User: The target is a DUF6894 domain-containing protein from Hyphomicrobiales.

Target sequence: MGRYYFDLNNGDGRFVDEDGLEFDTREQAVDAASRILLDIARDEIPEMGRGIASISMRDAQSKPIGIISLTFLTEWFDESADQQNHADR

Starting nanobody, numbered sequentially along the chain: QVQLVESGGGLVQAGGSLRLSCAASGFTSRYIWMYWYRQAPGKEREWVAAIFGSGSTAEYADSVKGRFTISRDNAKNTVYLQMNSLKPEDTAVYYCYVSENGKYWGQGTQVTVSA

Here is the predicted structure of the unmutated complex.
Amino acid sequence: MGRYYFDLNNGDGRFVDEDGLEFDTREQAVDAASRILLDIARDEIPEMGRGIASISMRDAQSKPIGIISLTFLTEWFDESADQQNHADR
Amino acid sequence: QVQLVESGGGLVQAGGSLRLSCAASGFTSRYIWMYWYRQAPGKEREWVAAIFGSGSTAEYADSVKGRFTISRDNAKNTVYLQMNSLKPEDTAVYYCYVSENGKYWGQGTQVTVSA
């Protein structure tokens, strides 16, 4: 059992977890952080079509112990043909 | 400024149910925990439950797990605590709490569970 802090970073900025929460194991804390990140991604990706979000985890001594990240990116394959058709100078 | 207003407390017999509400205004961050705490007379305030963001991730103190359910209505910016199978040891003032560039507590709502 120990206290963990989840600091969120996304396109809107950095959001510090000032109080954190107790978990029985580190694995339970990681599972909670992963579910949180997936919830955020579900809400934000459809609106933007692109996004990066991460949770930085800190332990009870505020020591950084890990980071969980999700990146969503769409790349279109026909862009090189379009670039050749534009003026090249 | 952030304001938190609790409601739904009252007197109930053991085995009964109550639903507490916490209406939040002045902020709407989906990226922090919102907490329920409680404090019985002569005791330290203790954590009860927490919910993060959109309301899919919730955590509970062992003493209430399986009996209490925290939920959030994002459209109303309101957090709920459904308390079932209440016991006399659940008697306390219940507080809603958040910390985001400052610590914000509600005034509390009294829950009294008679034997």
């Amino acid at each position: 059992m120990g206290r963990y802090y989840f600091d969120l970073n996304n396109g809107d900025g950095r959001f510090v977890d000032e109080d954190g929460l107790e978990f029985d194991t580190r694995e339970q804390a990681v599972d909670a952080a992963s579910r949180i990140l997936l919830d955020i991604a579900r809400d934000e990706i459809p609106e933007m079509g692109r996004g990066i979000a991460s949770i930085s985890m800190r332990d009870a001594q505020s020591k950084p112990i890990g980071i969980i990240s999700l990146t969503f990116l769409t790349e279109w394959f026909d862009e090189s043909a379009d670039q050749q058709n534009h003026a090249d100078r | 400024q952030v304001q938190l207003v609790e409601s739904g407390g009252g007197l109930v017999q053991a085995g009964g149910s109550l639903r507490l509400s916490c209406a939040a205004s002045g902020f709407t961050s989906r990226y922090i925990w919102m907490y329920w705490y409680r404090q019985a007379p002569g005791k330290e305030r203790e954590w009860v439950a927490a919910i993060f963001g959109s309301g899919s991730t919730a955590e509970y103190a062992d003493s209430v797990k399986g009996r209490f359910t925290i939920s959030r209505d994002n459209a109303k910016n309101t957090v709920y605590l459904q308390m079932n199978s209440l016991k006399p040891e659940d008697t306390a003032v219940y507080y809603c709490y958040v910390s985001e560039n400052g610590k914000y507590w509600g005034q509390g709502t009294q829950v009294t569970v008679s034997a």

Model: All structures and binding effects here are computed, and would take experiments to confirm.

User: The first trial is E100D in CDR3, where the glutamate only grazes target E18. What happens?

Model: It underperforms the start in silico. The shorter aspartate has no lasting target contact. Binder R30 gains a salt bridge to target E44 and binder S99 a hydrogen bond to target D19, but binder N101 loses its backbone bond to target E18, suggesting an unhelpful shift of the loop.

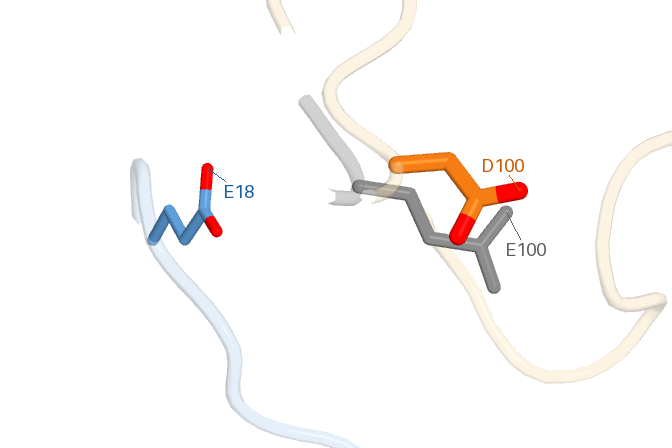
E100D beside target E18, with the old side chain gray, the new one orange and the target blue. Each close-up shows one of several predicted models, with close polar atoms joined by dashes; a bond that most other predictions lack is treated as absent in the text.

User: What about E59I in CDR2? The glutamate packs against target L21 and F23 and forms a salt bridge with target R35.

Model: That brings a large predicted loss. Isoleucine keeps the packing but cannot pair with the arginine, which is the likely cost. Binder K103 also loses its salt bridge to target D19.

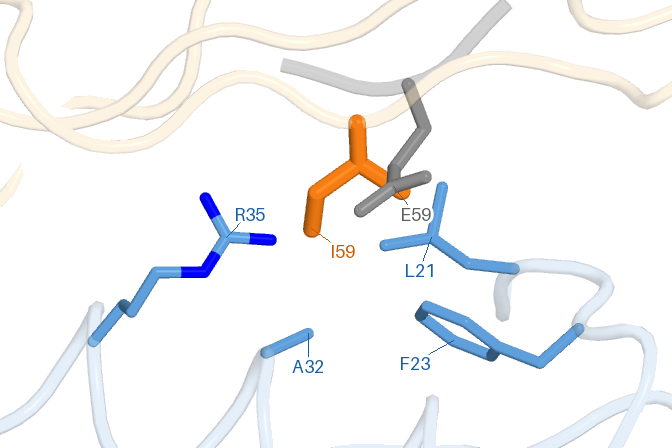
E59I with target L21, F23, A32 and R35.

User: Next is G53L+Y97F. G53 in CDR2 has no stable target contact, while Y97 in CDR3 packs against and hydrogen-bonds to target D19.

Model: The pair is favored by the calculation and becomes the best design so far. L53 makes no stable contact either, and F97 keeps the packing without the hydrogen bond. Binder Y31 gains a hydrogen bond to target N10, and binder T57 one to the backbone of target I36. The loops may settle better, but neither edit can be credited alone.

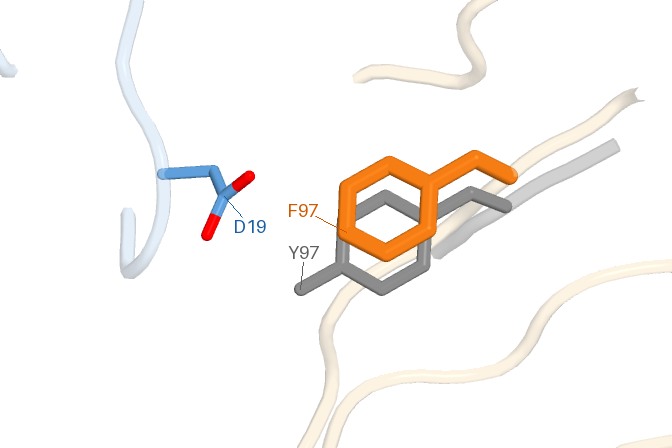
Y97F next to target D19.

User: On that design, how does S56G fare? This CDR2 serine hydrogen-bonds through its backbone to target D39.

Model: It is expected to enhance affinity and is carried forward. Glycine only brushes target D39, and binder T57 loses its backbone bond there too. In exchange, binder F52 and S54 pack against target I40, and the backbone of binder G55 bonds to target R42. Glycine's flexibility probably lets the loop fit the target helix better.

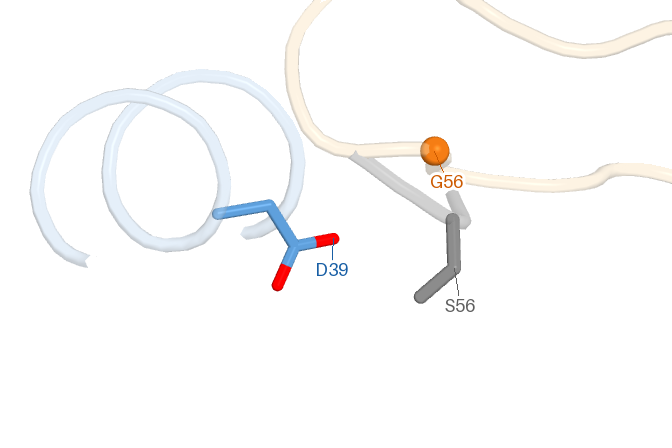
S56G next to target D39.

User: And Y35R in CDR1? The tyrosine rests against target D19 and L21 and hydrogen-bonds to the backbone of target G20.

Model: The calculation strongly disfavors it. Arginine keeps those contacts and adds a salt bridge to target D19, but sits near the positive target R3. Binder W33 loses target F6 and D17, and binder A50 loses target L21. Repulsion and disturbed packing plausibly outweigh the new pairing.

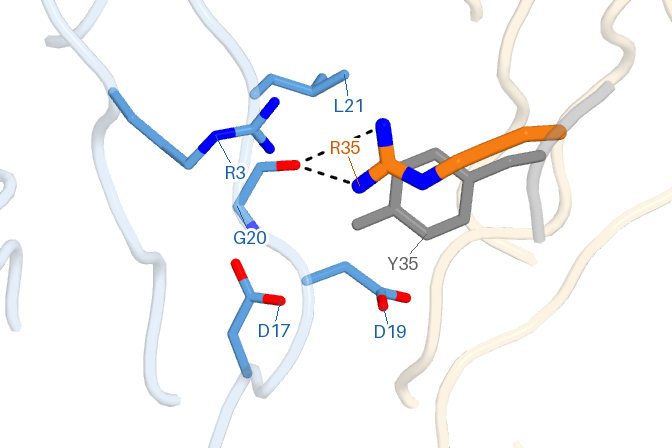
Y35R among target R3, D17, D19, G20 and L21.

User: What does E59Q do to the glutamate that lies against target L21 and F23 and pairs with target R35?

Model: It falls far below the best design so far in silico. Glutamine has nearly the same shape and keeps the packing, yet the salt bridge goes, along with several CDR2 contacts to the helix. Together with E59I, this points to the negative charge as what matters.

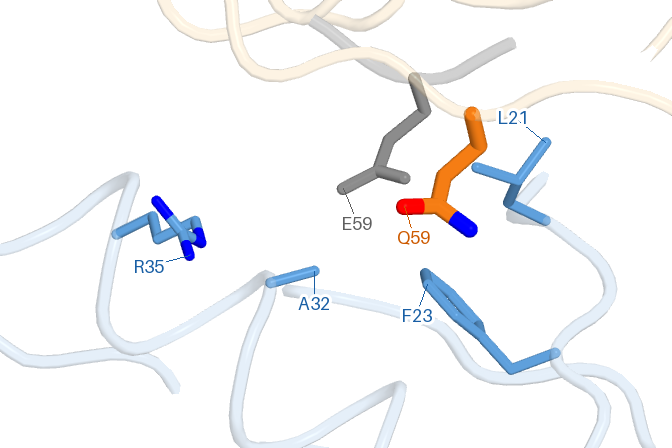
E59Q with target L21, F23, A32 and R35.

User: Then comes G56I, replacing the glycine that skims target D39.

Model: Affinity is expected to drop sharply. Binder residues 56 and 57 regain their backbone bonds to target D39, while the contacts of binder S54 with target I40, G55 with target R42, and framework R72 with target D43 disappear. The loop seems to return to the less favorable arrangement it had with serine.

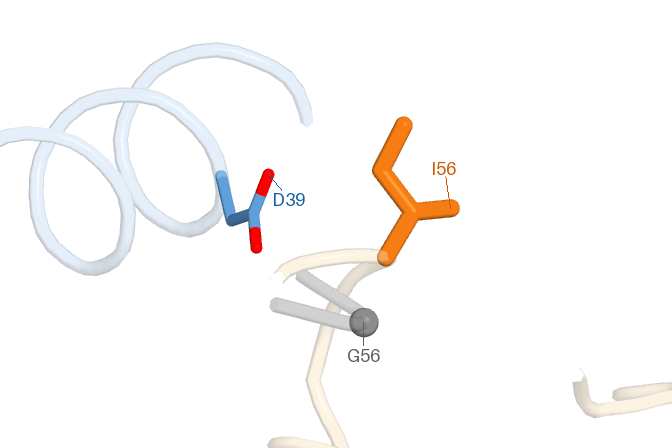
G56I next to target D39.

User: How about F52Y in CDR2, where the ring packs against target I36 and I40?

Model: This is a predicted gain, and it joins the best design so far. Tyrosine preserves the aromatic packing on both isoleucines. Its hydroxyl makes no evident new bond, so the contacts leave the improvement unexplained.

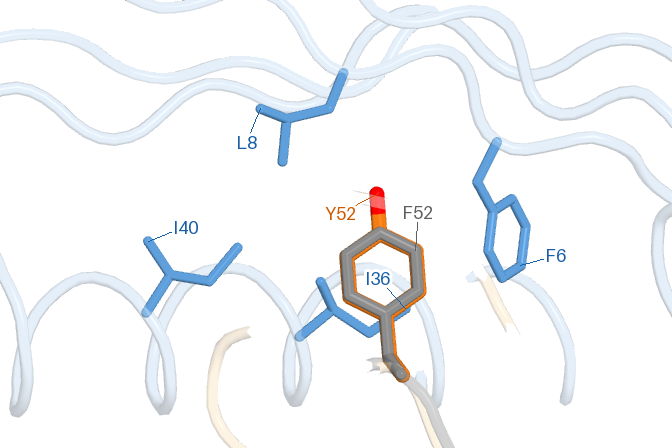
F52Y with target F6, L8, I36 and I40.

User: Now take Y52E+G55D. Y52 covers target I36 and I40, and the backbone of G55 bonds to target R42.

Model: The predicted loss is large, and the binder can no longer be placed reliably. Swapping a ring for a charge on a hydrophobic patch could hurt, as could adding acid near target D39 and D43, but the two effects cannot be separated.

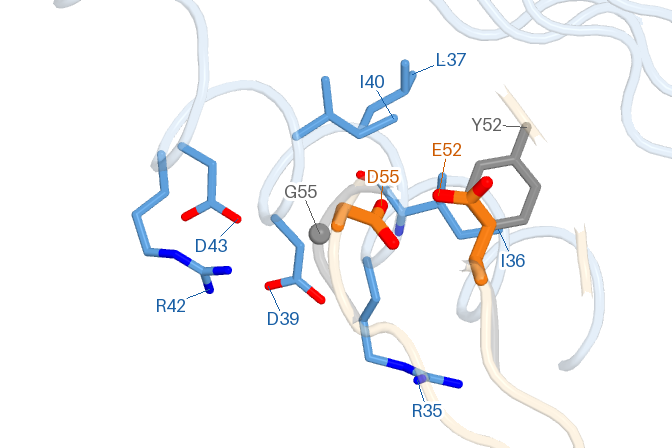
Y52E+G55D laid onto the earlier design's pose, with target R35, I36, L37, D39, I40, R42 and D43.

User: What of Y52M+T57G? Besides the tyrosine's packing on target I36 and I40, T57 lies against target R35 and I36, hydrogen-bonding to their backbones and to target D39.

Model: It underperforms badly in silico, again with an uncertain binding position. Methionine lacks the flat ring and glycine lacks threonine's hydroxyl and methyl, so either or both could loosen the hold on the helix.

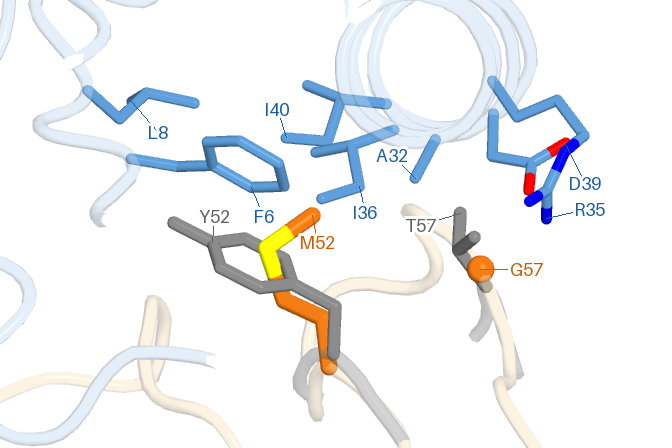
Y52M+T57G laid onto the earlier design's pose, with target F6, L8, A32, R35, I36, D39 and I40.

User: And G55Q alone, at the glycine whose backbone bonds to target R42?

Model: It is heavily disfavored by the calculation, which finds no dependable way to seat the binder. The loop may need glycine's small size or backbone freedom here, though there are no trustworthy contacts to check that against.

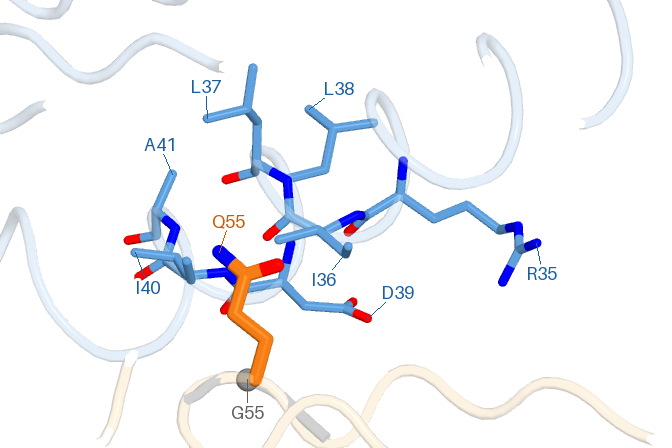
G55Q laid onto the earlier design's pose, with target R35 through A41.

User: In CDR3, N101 bonds to target E18 through its backbone. What does N101I do?

Model: It is expected to reduce affinity. The backbone bond survives, but CDR2 loses contacts with target R35, I40 and R42. A hydrophobic side chain may suit this acidic loop poorly, though the link to those distant changes is unclear.

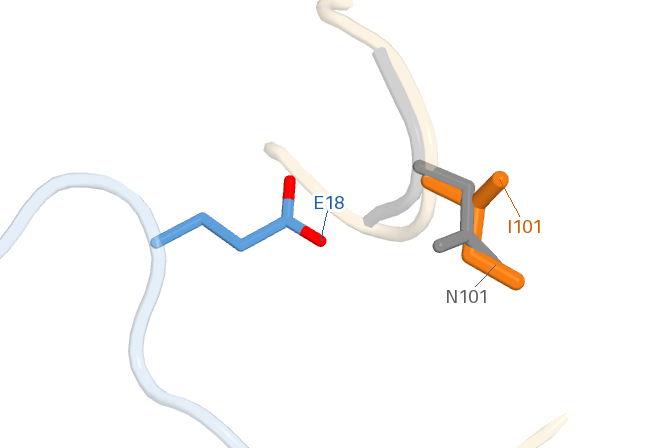
N101I next to target E18.

User: The next trial is G55R, again at the backbone contact with target R42.

Model: A large loss is predicted. Arginine packs against target D39 and D43 and forms a salt bridge with the latter, but the bond to target R42 gives way to like charges side by side. Binder Y52 also slips off target I40. Since neutral glutamine fares poorly too, losing glycine probably matters beyond any repulsion.

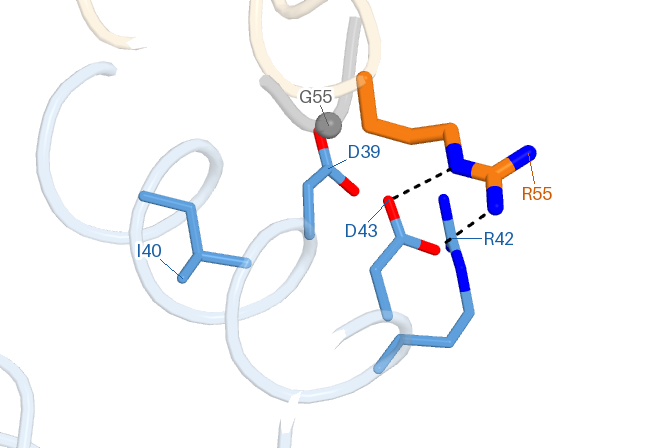
G55R with target D39, I40, R42 and D43.

User: What about S54G, where the CDR2 serine leans on target I40?

Model: The prediction is essentially unchanged, and serine stays. Glycine hardly reaches target I40, so the serine's packing appears to contribute little.

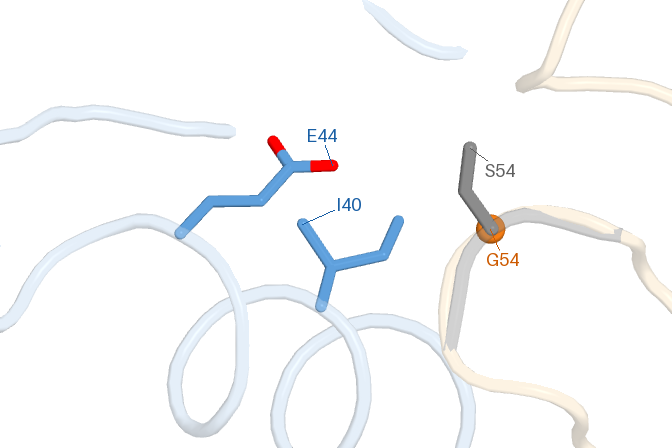
S54G with target I40 and E44.

User: And S54V, at that same contact with target I40?

Model: The calculation disfavors it. Valine still touches target I40 and binder R30 gains a salt bridge to target E44, but binder Y52, G55 and T57 each lose a contact with the helix. With glycine tolerated, the likely problem is branched bulk displacing the loop.

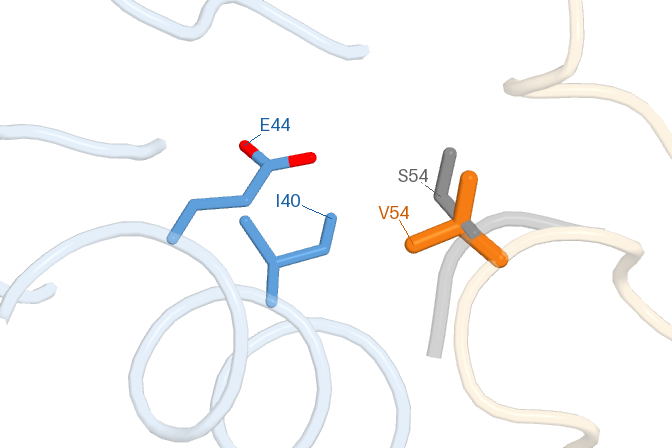
S54V with target I40 and E44.

User: In CDR1, S29 packs against target F15. How does S29R do?

Model: It underperforms in silico. Arginine leaves target F15 for a hydrogen bond to the backbone of target V16 and a salt bridge with target E18. These presumably fail to repay the lost packing and the cost of ordering a long side chain.

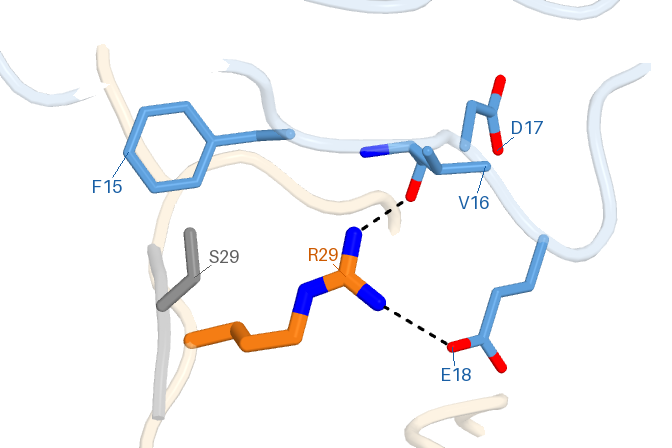
S29R with target F15, V16, D17 and E18.

User: Next is Y52F+A58T in CDR2. Y52 sits on target I36 and I40, and A58 just grazes target R35.

Model: The pair is expected to reduce affinity substantially. Both positions keep their contacts, while binder W33 loses target F6 and binder Y31 gains a hydrogen bond to target D12. Undoing the favored F52Y probably accounts for some of the drop, but the share of A58T is unknown.

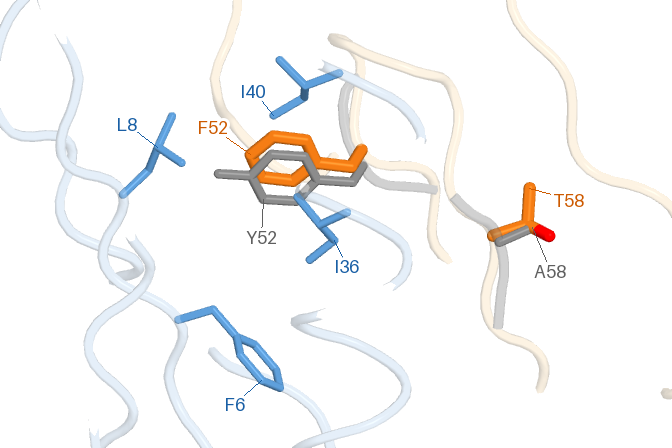
Y52F+A58T with target F6, L8, I36 and I40.

User: What about G56S+G102Y? G56 lightly touches target D39, as G102 in CDR3 does target E18.

Model: The result is a predicted loss. Y102 gains no real contact. Backbone bonds to target D39 return, while CDR2's contacts with target I40 and R42 vanish. That mirrors the S56G trial and implicates serine, although G102Y may contribute.

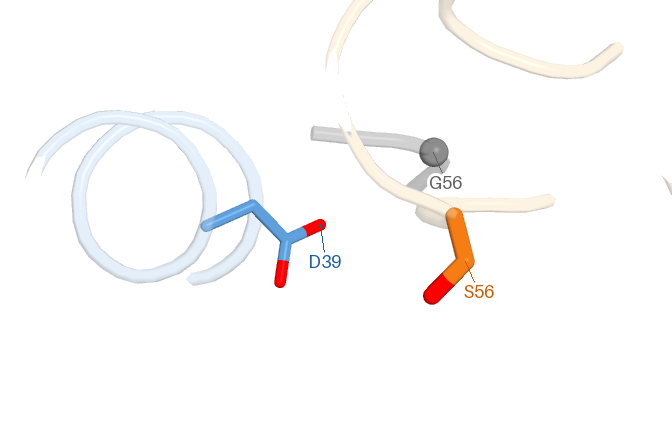
G56S next to target D39.

User: Which design comes out best overall?

Model: The one carrying F52Y+G53L+S56G+Y97F. It far outperforms the start in silico, and its interface is predicted with confidence.

Final sequence: QVQLVESGGGLVQAGGSLRLSCAASGFTSRYIWMYWYRQAPGKEREWVAAIYLSGGTAEYADSVKGRFTISRDNAKNTVYLQMNSLKPEDTAVYYCFVSENGKYWGQGTQVTVSA

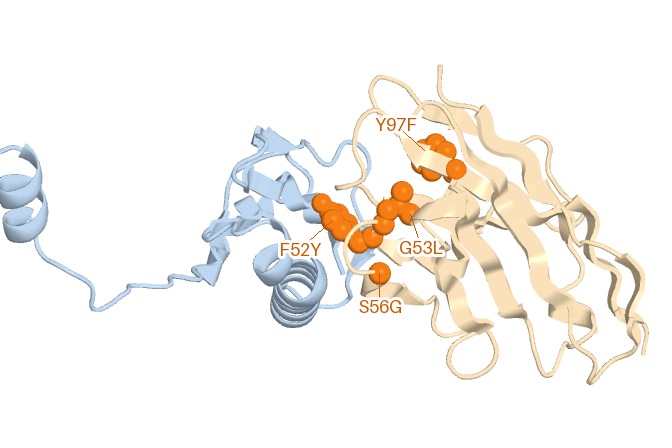
The final complex, with the target pale blue, the binder pale orange and side chains that differ from the start as orange spheres.

User: What does this target want from a binder?

Model: The predictions favor aromatic cover for its hydrophobic strand and helix residues. Binder Y31 covers target L8, F15 and I40, W33 covers target F6, L21 and I36, and Y35 and W47 meet target L21. At binder position 52, tyrosine is preferred to phenylalanine against target I36 and I40.

Along the helix, they favor a compact CDR2, with glycine at 55 and 56, serine or glycine at 54, and T57 supplying hydrogen bonds. Binder position 59 calls for a negative charge facing target R35. The target's acidic loop is met by binder S99 and N101 at E18, and by F97 and K103 at D19.

The calculations argue against neutralizing 59, adding bulk at 54 through 56, shortening E100 or making 101 hydrophobic. They also discourage adding arginine just to reach the target's acids: at binder positions 29, 35 and 55 it forms a salt bridge, yet each design is predicted to bind more weakly.